Interviewer: This site on Protein DSS4, from Saccharomyces cerevisiae, sets a bulky tryptophan and a strand's backbone among charged side chains, so a binder must accommodate both greasy and polar chemistry.

The target sequence is: MSKATCSFEGCHSAVITINDDNIINLPEQVHSEFKLLENRTMRDATPSESNFLVVPDVWDFDNVGVSREIPSSILGDLSDKSDFVFEYGNSSWKIKKCLKYLICADCDKGPIGIICKVQDQTKNEERVLHLLSLRSLQIMGRN

The starting 83-residue minibinder is: NRIINGIRVMDVYISEDDFKKLSSEEFLEKTEARVEGVKDMGLYQKGQSYMFIFIAPDGKQLLVLELTKKPDHYKIRRLPPNN

Structure prediction before any mutation:
């Protein structure tokens, strides 16, 4: 099992053990729209998509910080971003709203992800998910 | 309440049903209320964090909500971490 850790020198806080079944792809614009931290030492390939880890329960994190400050330009309704959709748990979900940022618990750097409200596009069901940006973190190999 | 190594510890048991009912939105609201409650209780010591410690439903892990002096952040930890 791979682990996501803080990418900054002198930190490397363990954020979460990666469940490969919960990795999703989102358009590249999601990373720039939320102004997420870029780990400059991750893969040099720049795909048209960006990998996120879906974390459905906040208590699945080993260590994470939650920032209460979000720029007002990000807090708005995201329904007009028609391509902010992803597949998770046999459903297609639309990102509706960013609620909070995720940060490193130990060094406070970030944002490394978002807490967002999402809507099932078929069942019209809403829920809250934590989306952790794998581009913001260092991925440590498994045994 | 206990004090272990200079840290004030507030043990809170949370049932599995209540734990599963805490959506992130509801969790955010309760966390905000806990921050205000700590301020209102007048339990201030300079330079210390306050911790709410839950016993996870499996009875083996501690779930820690750390309220820092920074008003913009709080921290969430699992002890021991998942492997």

How do they meet?

Designer: The binder's fifth strand pairs with the target's backbone at Val64 and Val66, while its helices reach target Trp59. All structures and binding outcomes here are computed predictions, with no measurements behind them.

Interviewer: Does the candidate with E25S, L28E and Y74F weaken or strengthen the association?

Designer: It is predicted to do neither, so the start remains the working design. Originally, Glu25 and Leu28 in the binder's second helix meet target Lys117 and Lys100, respectively, and binder Tyr74 lies against target Val66. The candidate cannot be placed reliably, so its contacts are unknown.

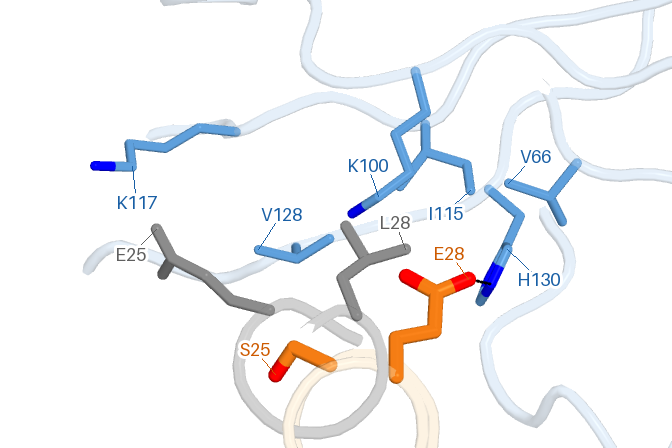
L28E and E25S, with old side chains gray and new ones orange, near target residues including Lys100 and Lys117 in blue. The close-ups each come from a single predicted structure, whose polar contacts are dashed; the description keeps to bonds found in a majority of the models.

Interviewer: Would K70F, I76L and N82Q be preferred over the working design?

Designer: No, the working design is predicted to bind better. Its Lys70 pairs with target Asp108, Ile76 rests against target Val58 and Val64, and Asn82's backbone bonds to target Asp62. The candidate's placement is too uncertain to explain the decline.

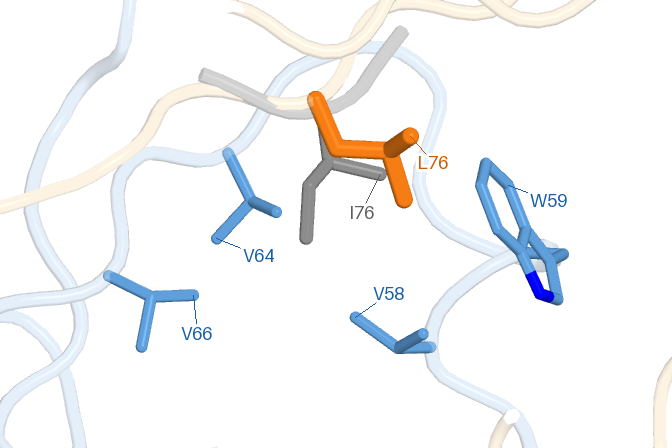
I76L beside target Val58, Trp59, Val64 and Val66.

Interviewer: In which direction do F27R, K70D and I76L push binding?

Designer: Sharply upward in the prediction, and all are carried forward. Binder Phe27 offers only nonpolar contact with target Val58 and Trp59, whereas Arg27 still touches Trp59 and adds a salt bridge to target Asp57. Binder Asp70 gives up the bridge to target Asp108, and Leu76 keeps target Val64 but leaves Val58. Arginine's hydrocarbon stem and charged tip plausibly suit this mixed patch, though its effect isn't isolated.

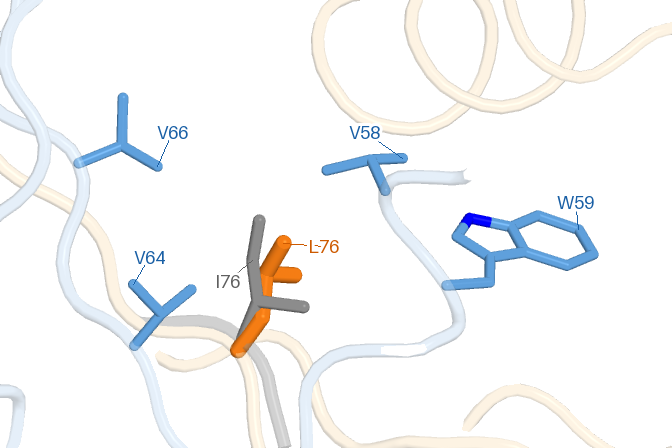
I76L among target Val58, Trp59, Val64 and Val66.

Interviewer: Do R8I, M10F and K39E strengthen or weaken the association?

Designer: They weaken it greatly, as modelled. In the binder's second helix, Glu39 replaces a like-charge encounter with target Arg68 by a salt bridge. Binder positions 8 and 10, in the second strand, have no lasting target contact before or after. Meanwhile binder Glu36 loses its own bridge to Arg68, but the contacts don't clearly explain so large a drop.

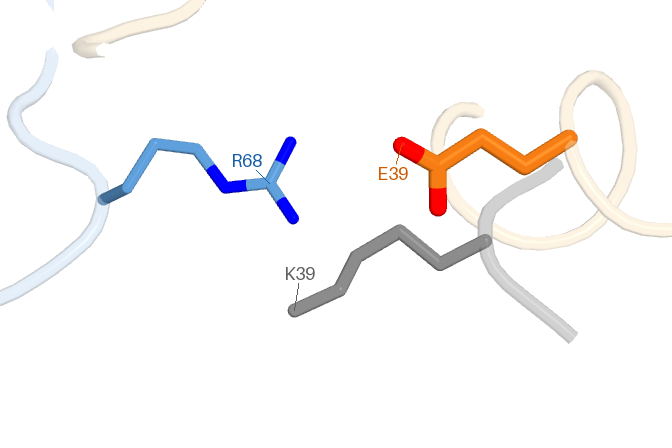
K39E beside target Arg68.

Interviewer: Would I3F, N5G, K39E and E66Q make a preferable candidate?

Designer: No, the working design has better predicted binding. Binder Glu39 again takes over target Arg68 from Glu36, while the other mutated positions stay off the interface. Binder Ile14 and Phe54 lose touch with target Trp59, which may contribute.

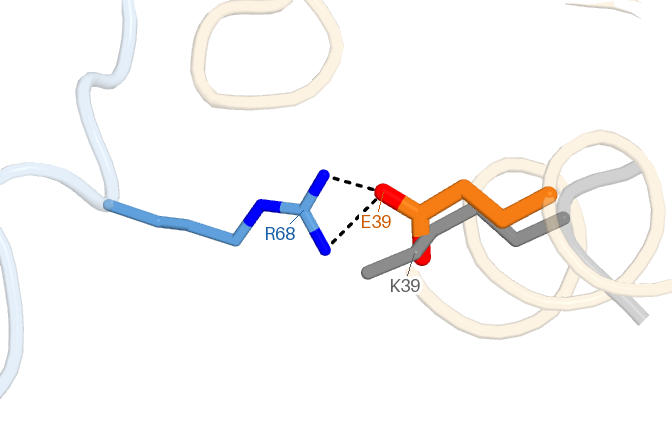
K39E with target Arg68.

Interviewer: Which way do M10F, R34L, V35I and K39E move binding?

Designer: Slightly upward, by prediction, and this becomes the working design. Binder Glu39 bridges to target Arg68, Ile35 grazes that arginine just as valine does, and positions 10 and 34 make no persistent contact. Binder Ser24 gains a hydrogen bond to target Val58's backbone. Since K39E also appears in losing candidates, its salt bridge alone doesn't decide the outcome.

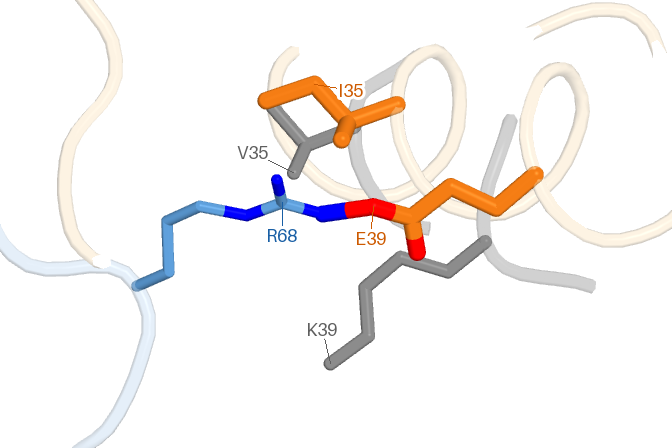
K39E and V35I near target Arg68.

Interviewer: Do L63M, P71Q and Y74Q loosen or tighten the association?

Designer: They are expected to loosen it greatly. Binder Gln74 preserves the backbone pairing with target Val66 but loses the tyrosine's packing against it. Binder position 63 still touches target Trp59, and 71 still brushes target Arg68. The strand may need side-chain cover as well as hydrogen bonds, although binder Glu25 also loses its bridge to target Lys117.

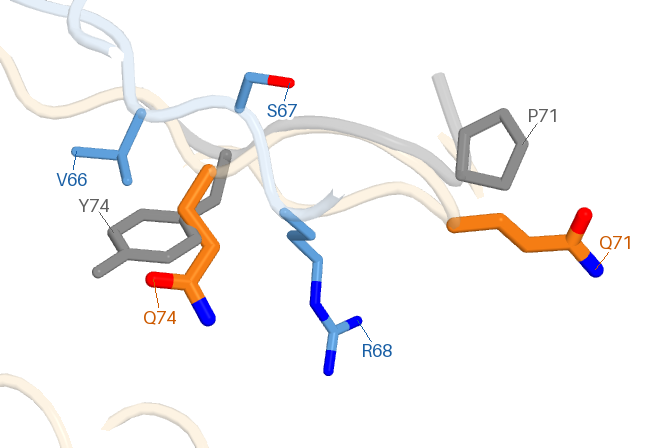
Y74Q and P71Q alongside target Val66, Ser67 and Arg68.

Interviewer: Would E39L, L62W and H73F be preferred for engaging the target?

Designer: No, the prediction favors the working design. Binder Leu39 cannot keep the salt bridge to target Arg68, and Trp62, despite its size, loses leucine's contact with target Trp59. Either loss could matter. Binder Phe73 touches the same target residues as histidine: Val66, Ser67 and Ile103.

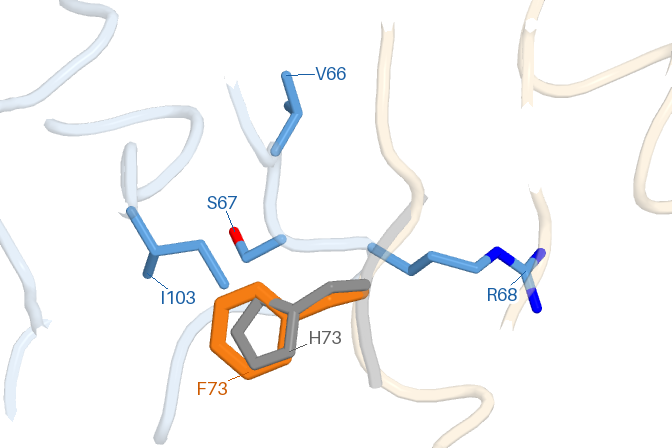
H73F with target Val66, Ser67, Arg68 and Ile103.

Interviewer: In which direction do K30M, G37S and P81V push binding?

Designer: Slightly upward, as computed, and all are kept. In the binder's second helix, Lys30 has no stable target contact, but Met30 settles against target Trp59, joined by binder Phe19 and Leu22 as Ile14 withdraws. Binder positions 37 and 81 remain outside the interface. Better nonpolar enclosure of the tryptophan is a plausible reason.

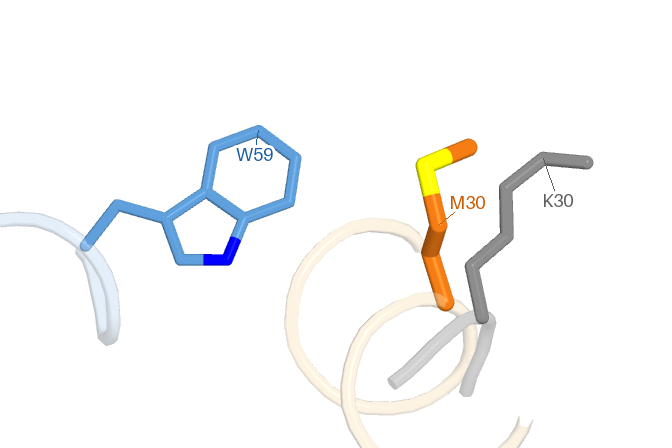
K30M beside target Trp59.

Interviewer: Do F19L, R27I, T31V and R77H weaken or strengthen the association?

Designer: They weaken it in the prediction. Binder Ile27 touches target Val58 instead of Asp57 and Trp59, forfeiting the salt bridge. Binder Val31 lacks the hydroxyl through which threonine bonds to Trp59. Binder Leu19 still meets that ring, and His77 adds a hydrogen bond to target Asn63. The lost polar partners may outweigh that addition.

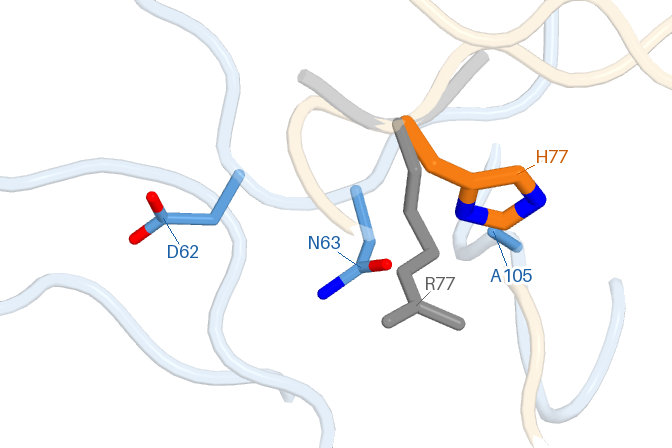
R77H near target Asp62, Asn63 and Ala105.

Interviewer: Would R27K, K69L and H73Y be preferred over the working design?

Designer: Yes, this candidate is predicted to bind better and replaces it. Binder Lys27 preserves arginine's contacts with target Asp57 and Trp59. Leu69, in the binder's fourth strand, removes a positive charge near target Arg68. Binder Tyr73 stays against target Ile103 and adds a hydrogen bond to target Asp108. Both the new bond and reduced repulsion could help.

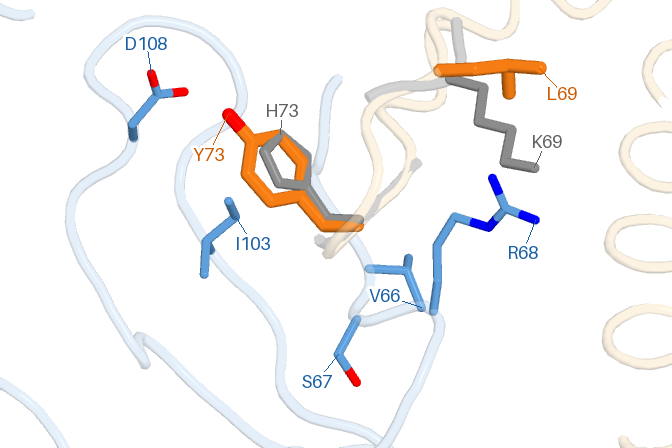
H73Y and K69L with target Arg68, Ile103 and Asp108.

Interviewer: Where do I3N, F19L and Y73H send binding?

Designer: Downward, in the model. Binder His73 touches target Val66, Ser67 and Ile103 but lacks tyrosine's bond to Asp108. Binder position 3 stays off the interface, and Leu19 retains contact with target Trp59. This reversal supports a role for tyrosine's hydroxyl without isolating it.

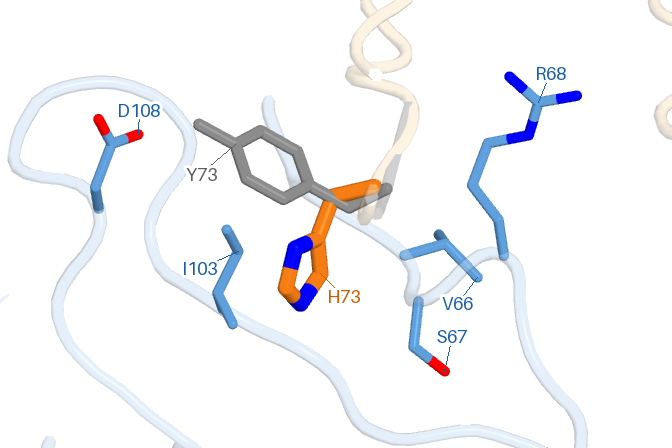
Y73H near target Val66, Ser67, Ile103 and Asp108.

Interviewer: Do E25M, E32Q, Y73D and L76H strengthen or weaken the association?

Designer: They are predicted to weaken it severely. Neutralizing binder Glu25 and Glu32 removes bridges to target Lys117 and Lys100. Binder Asp73 puts a negative charge beside target Asp108, in place of a hydrogen bond. Binder His76 keeps the strand pairing and adds contacts with target Trp59 and Phe61, which apparently cannot offset the poorer charge matching.

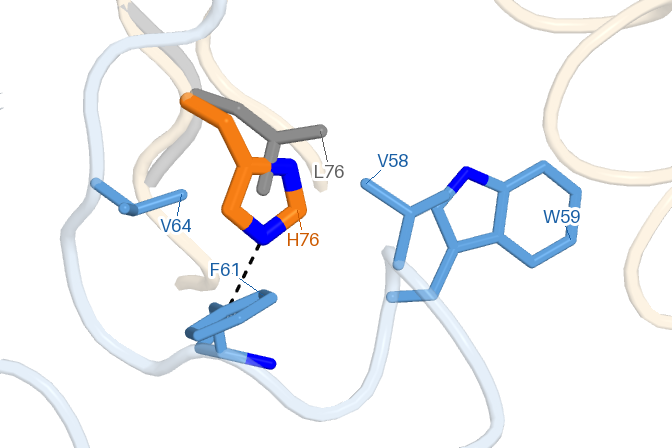
L76H among target Val58, Trp59, Phe61 and Val64.

Interviewer: Would S24H, L65W and R78M be the better choice for engaging the target?

Designer: No, the working design's predicted binding is far better. Binder His24 exchanges serine's hydrogen bond to target Asp57 for one to target Arg127. Binder Trp65 only skims target Trp59, where leucine sits against it, and binder Met78 keeps its backbone bond to target Asp62 but loses the salt bridge. Binder Glu25 also loses its partners, suggesting that added bulk disturbs the helix's fit.

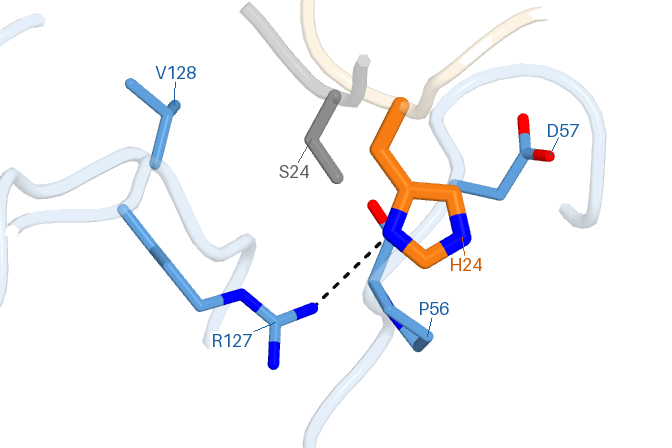
S24H with target Pro56, Asp57, Arg127 and Val128.

Interviewer: In which direction do E32D, L63M and R77L push binding?

Designer: Slightly downward, by prediction. Binder Asp32 retains the bridge to target Lys100, and Met63 retains contact with target Trp59. Binder Leu77 rests against target Asn63, which arginine merely brushes. Binder Tyr74 loses contact with target Arg68, but nothing clearly explains this small difference.

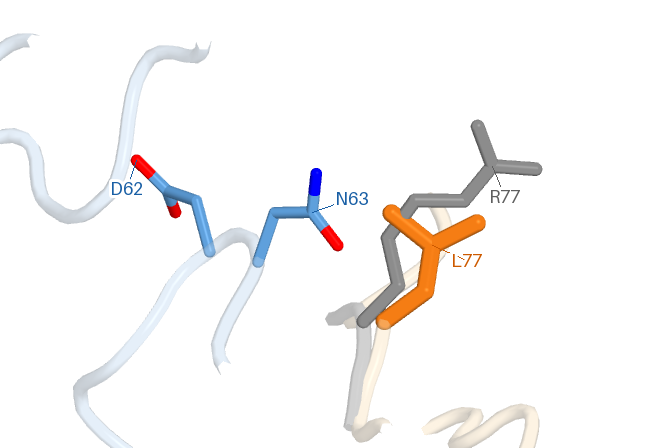
R77L beside target Asp62 and Asn63.

Interviewer: Which design is best overall?

Designer: The one carrying F27K, K30M, M10F, R34L, V35I, G37S, K39E, K69L, K70D, H73Y, I76L and P81V relative to the start. It is predicted to bind far better, with a confidently modelled interface.

Its sequence is: NRIINGIRVFDVYISEDDFKKLSSEEKLEMTEALIESVEDMGLYQKGQSYMFIFIAPDGKQLLVLELTLDPDYYKLRRLPVNN

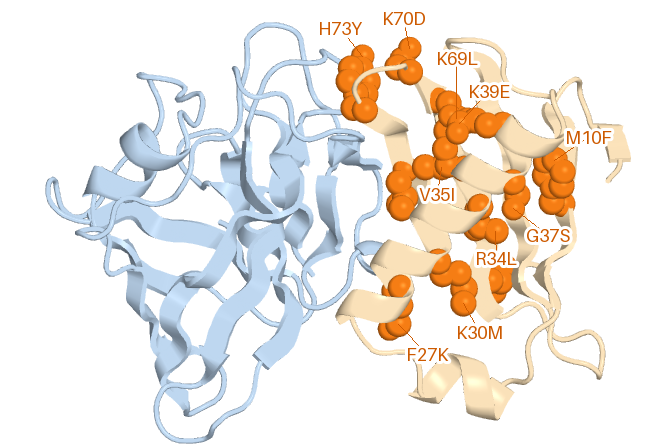
The final complex, with the target pale blue, the binder pale orange and side chains that differ from the start as orange spheres.

Interviewer: What does this target want from a binder?

Designer: The predictions favor surrounding target Trp59 with nonpolar side chains, here binder Phe19, Leu22, Met30, Phe54, Leu63 and Leu65, plus a hydrogen bond from Thr31. At binder position 27, a long, positive side chain serves both that ring and target Asp57, with small, polar Ser24 nearby on the binder.

They also favor backbone pairing along target Asp62, Val64, Val66 and Arg68, with binder Tyr74 covering Val66 and binder Tyr73 reaching target Ile103 and Asp108. Around this, charges complement each other: acids at binder positions 25, 32 and 39 face target Lys117, Lys100 and Arg68, while binder Lys75 and Arg78 face target Asp108 and Asp62.

Because the mutations come in groups, each preference is an inference. Still, the predictions argue against an acid at binder position 73, losing the ring at 74, tryptophan at 62 or 65, and stripping the polar groups from 27 and 31 or the charges from 25, 32 and 78.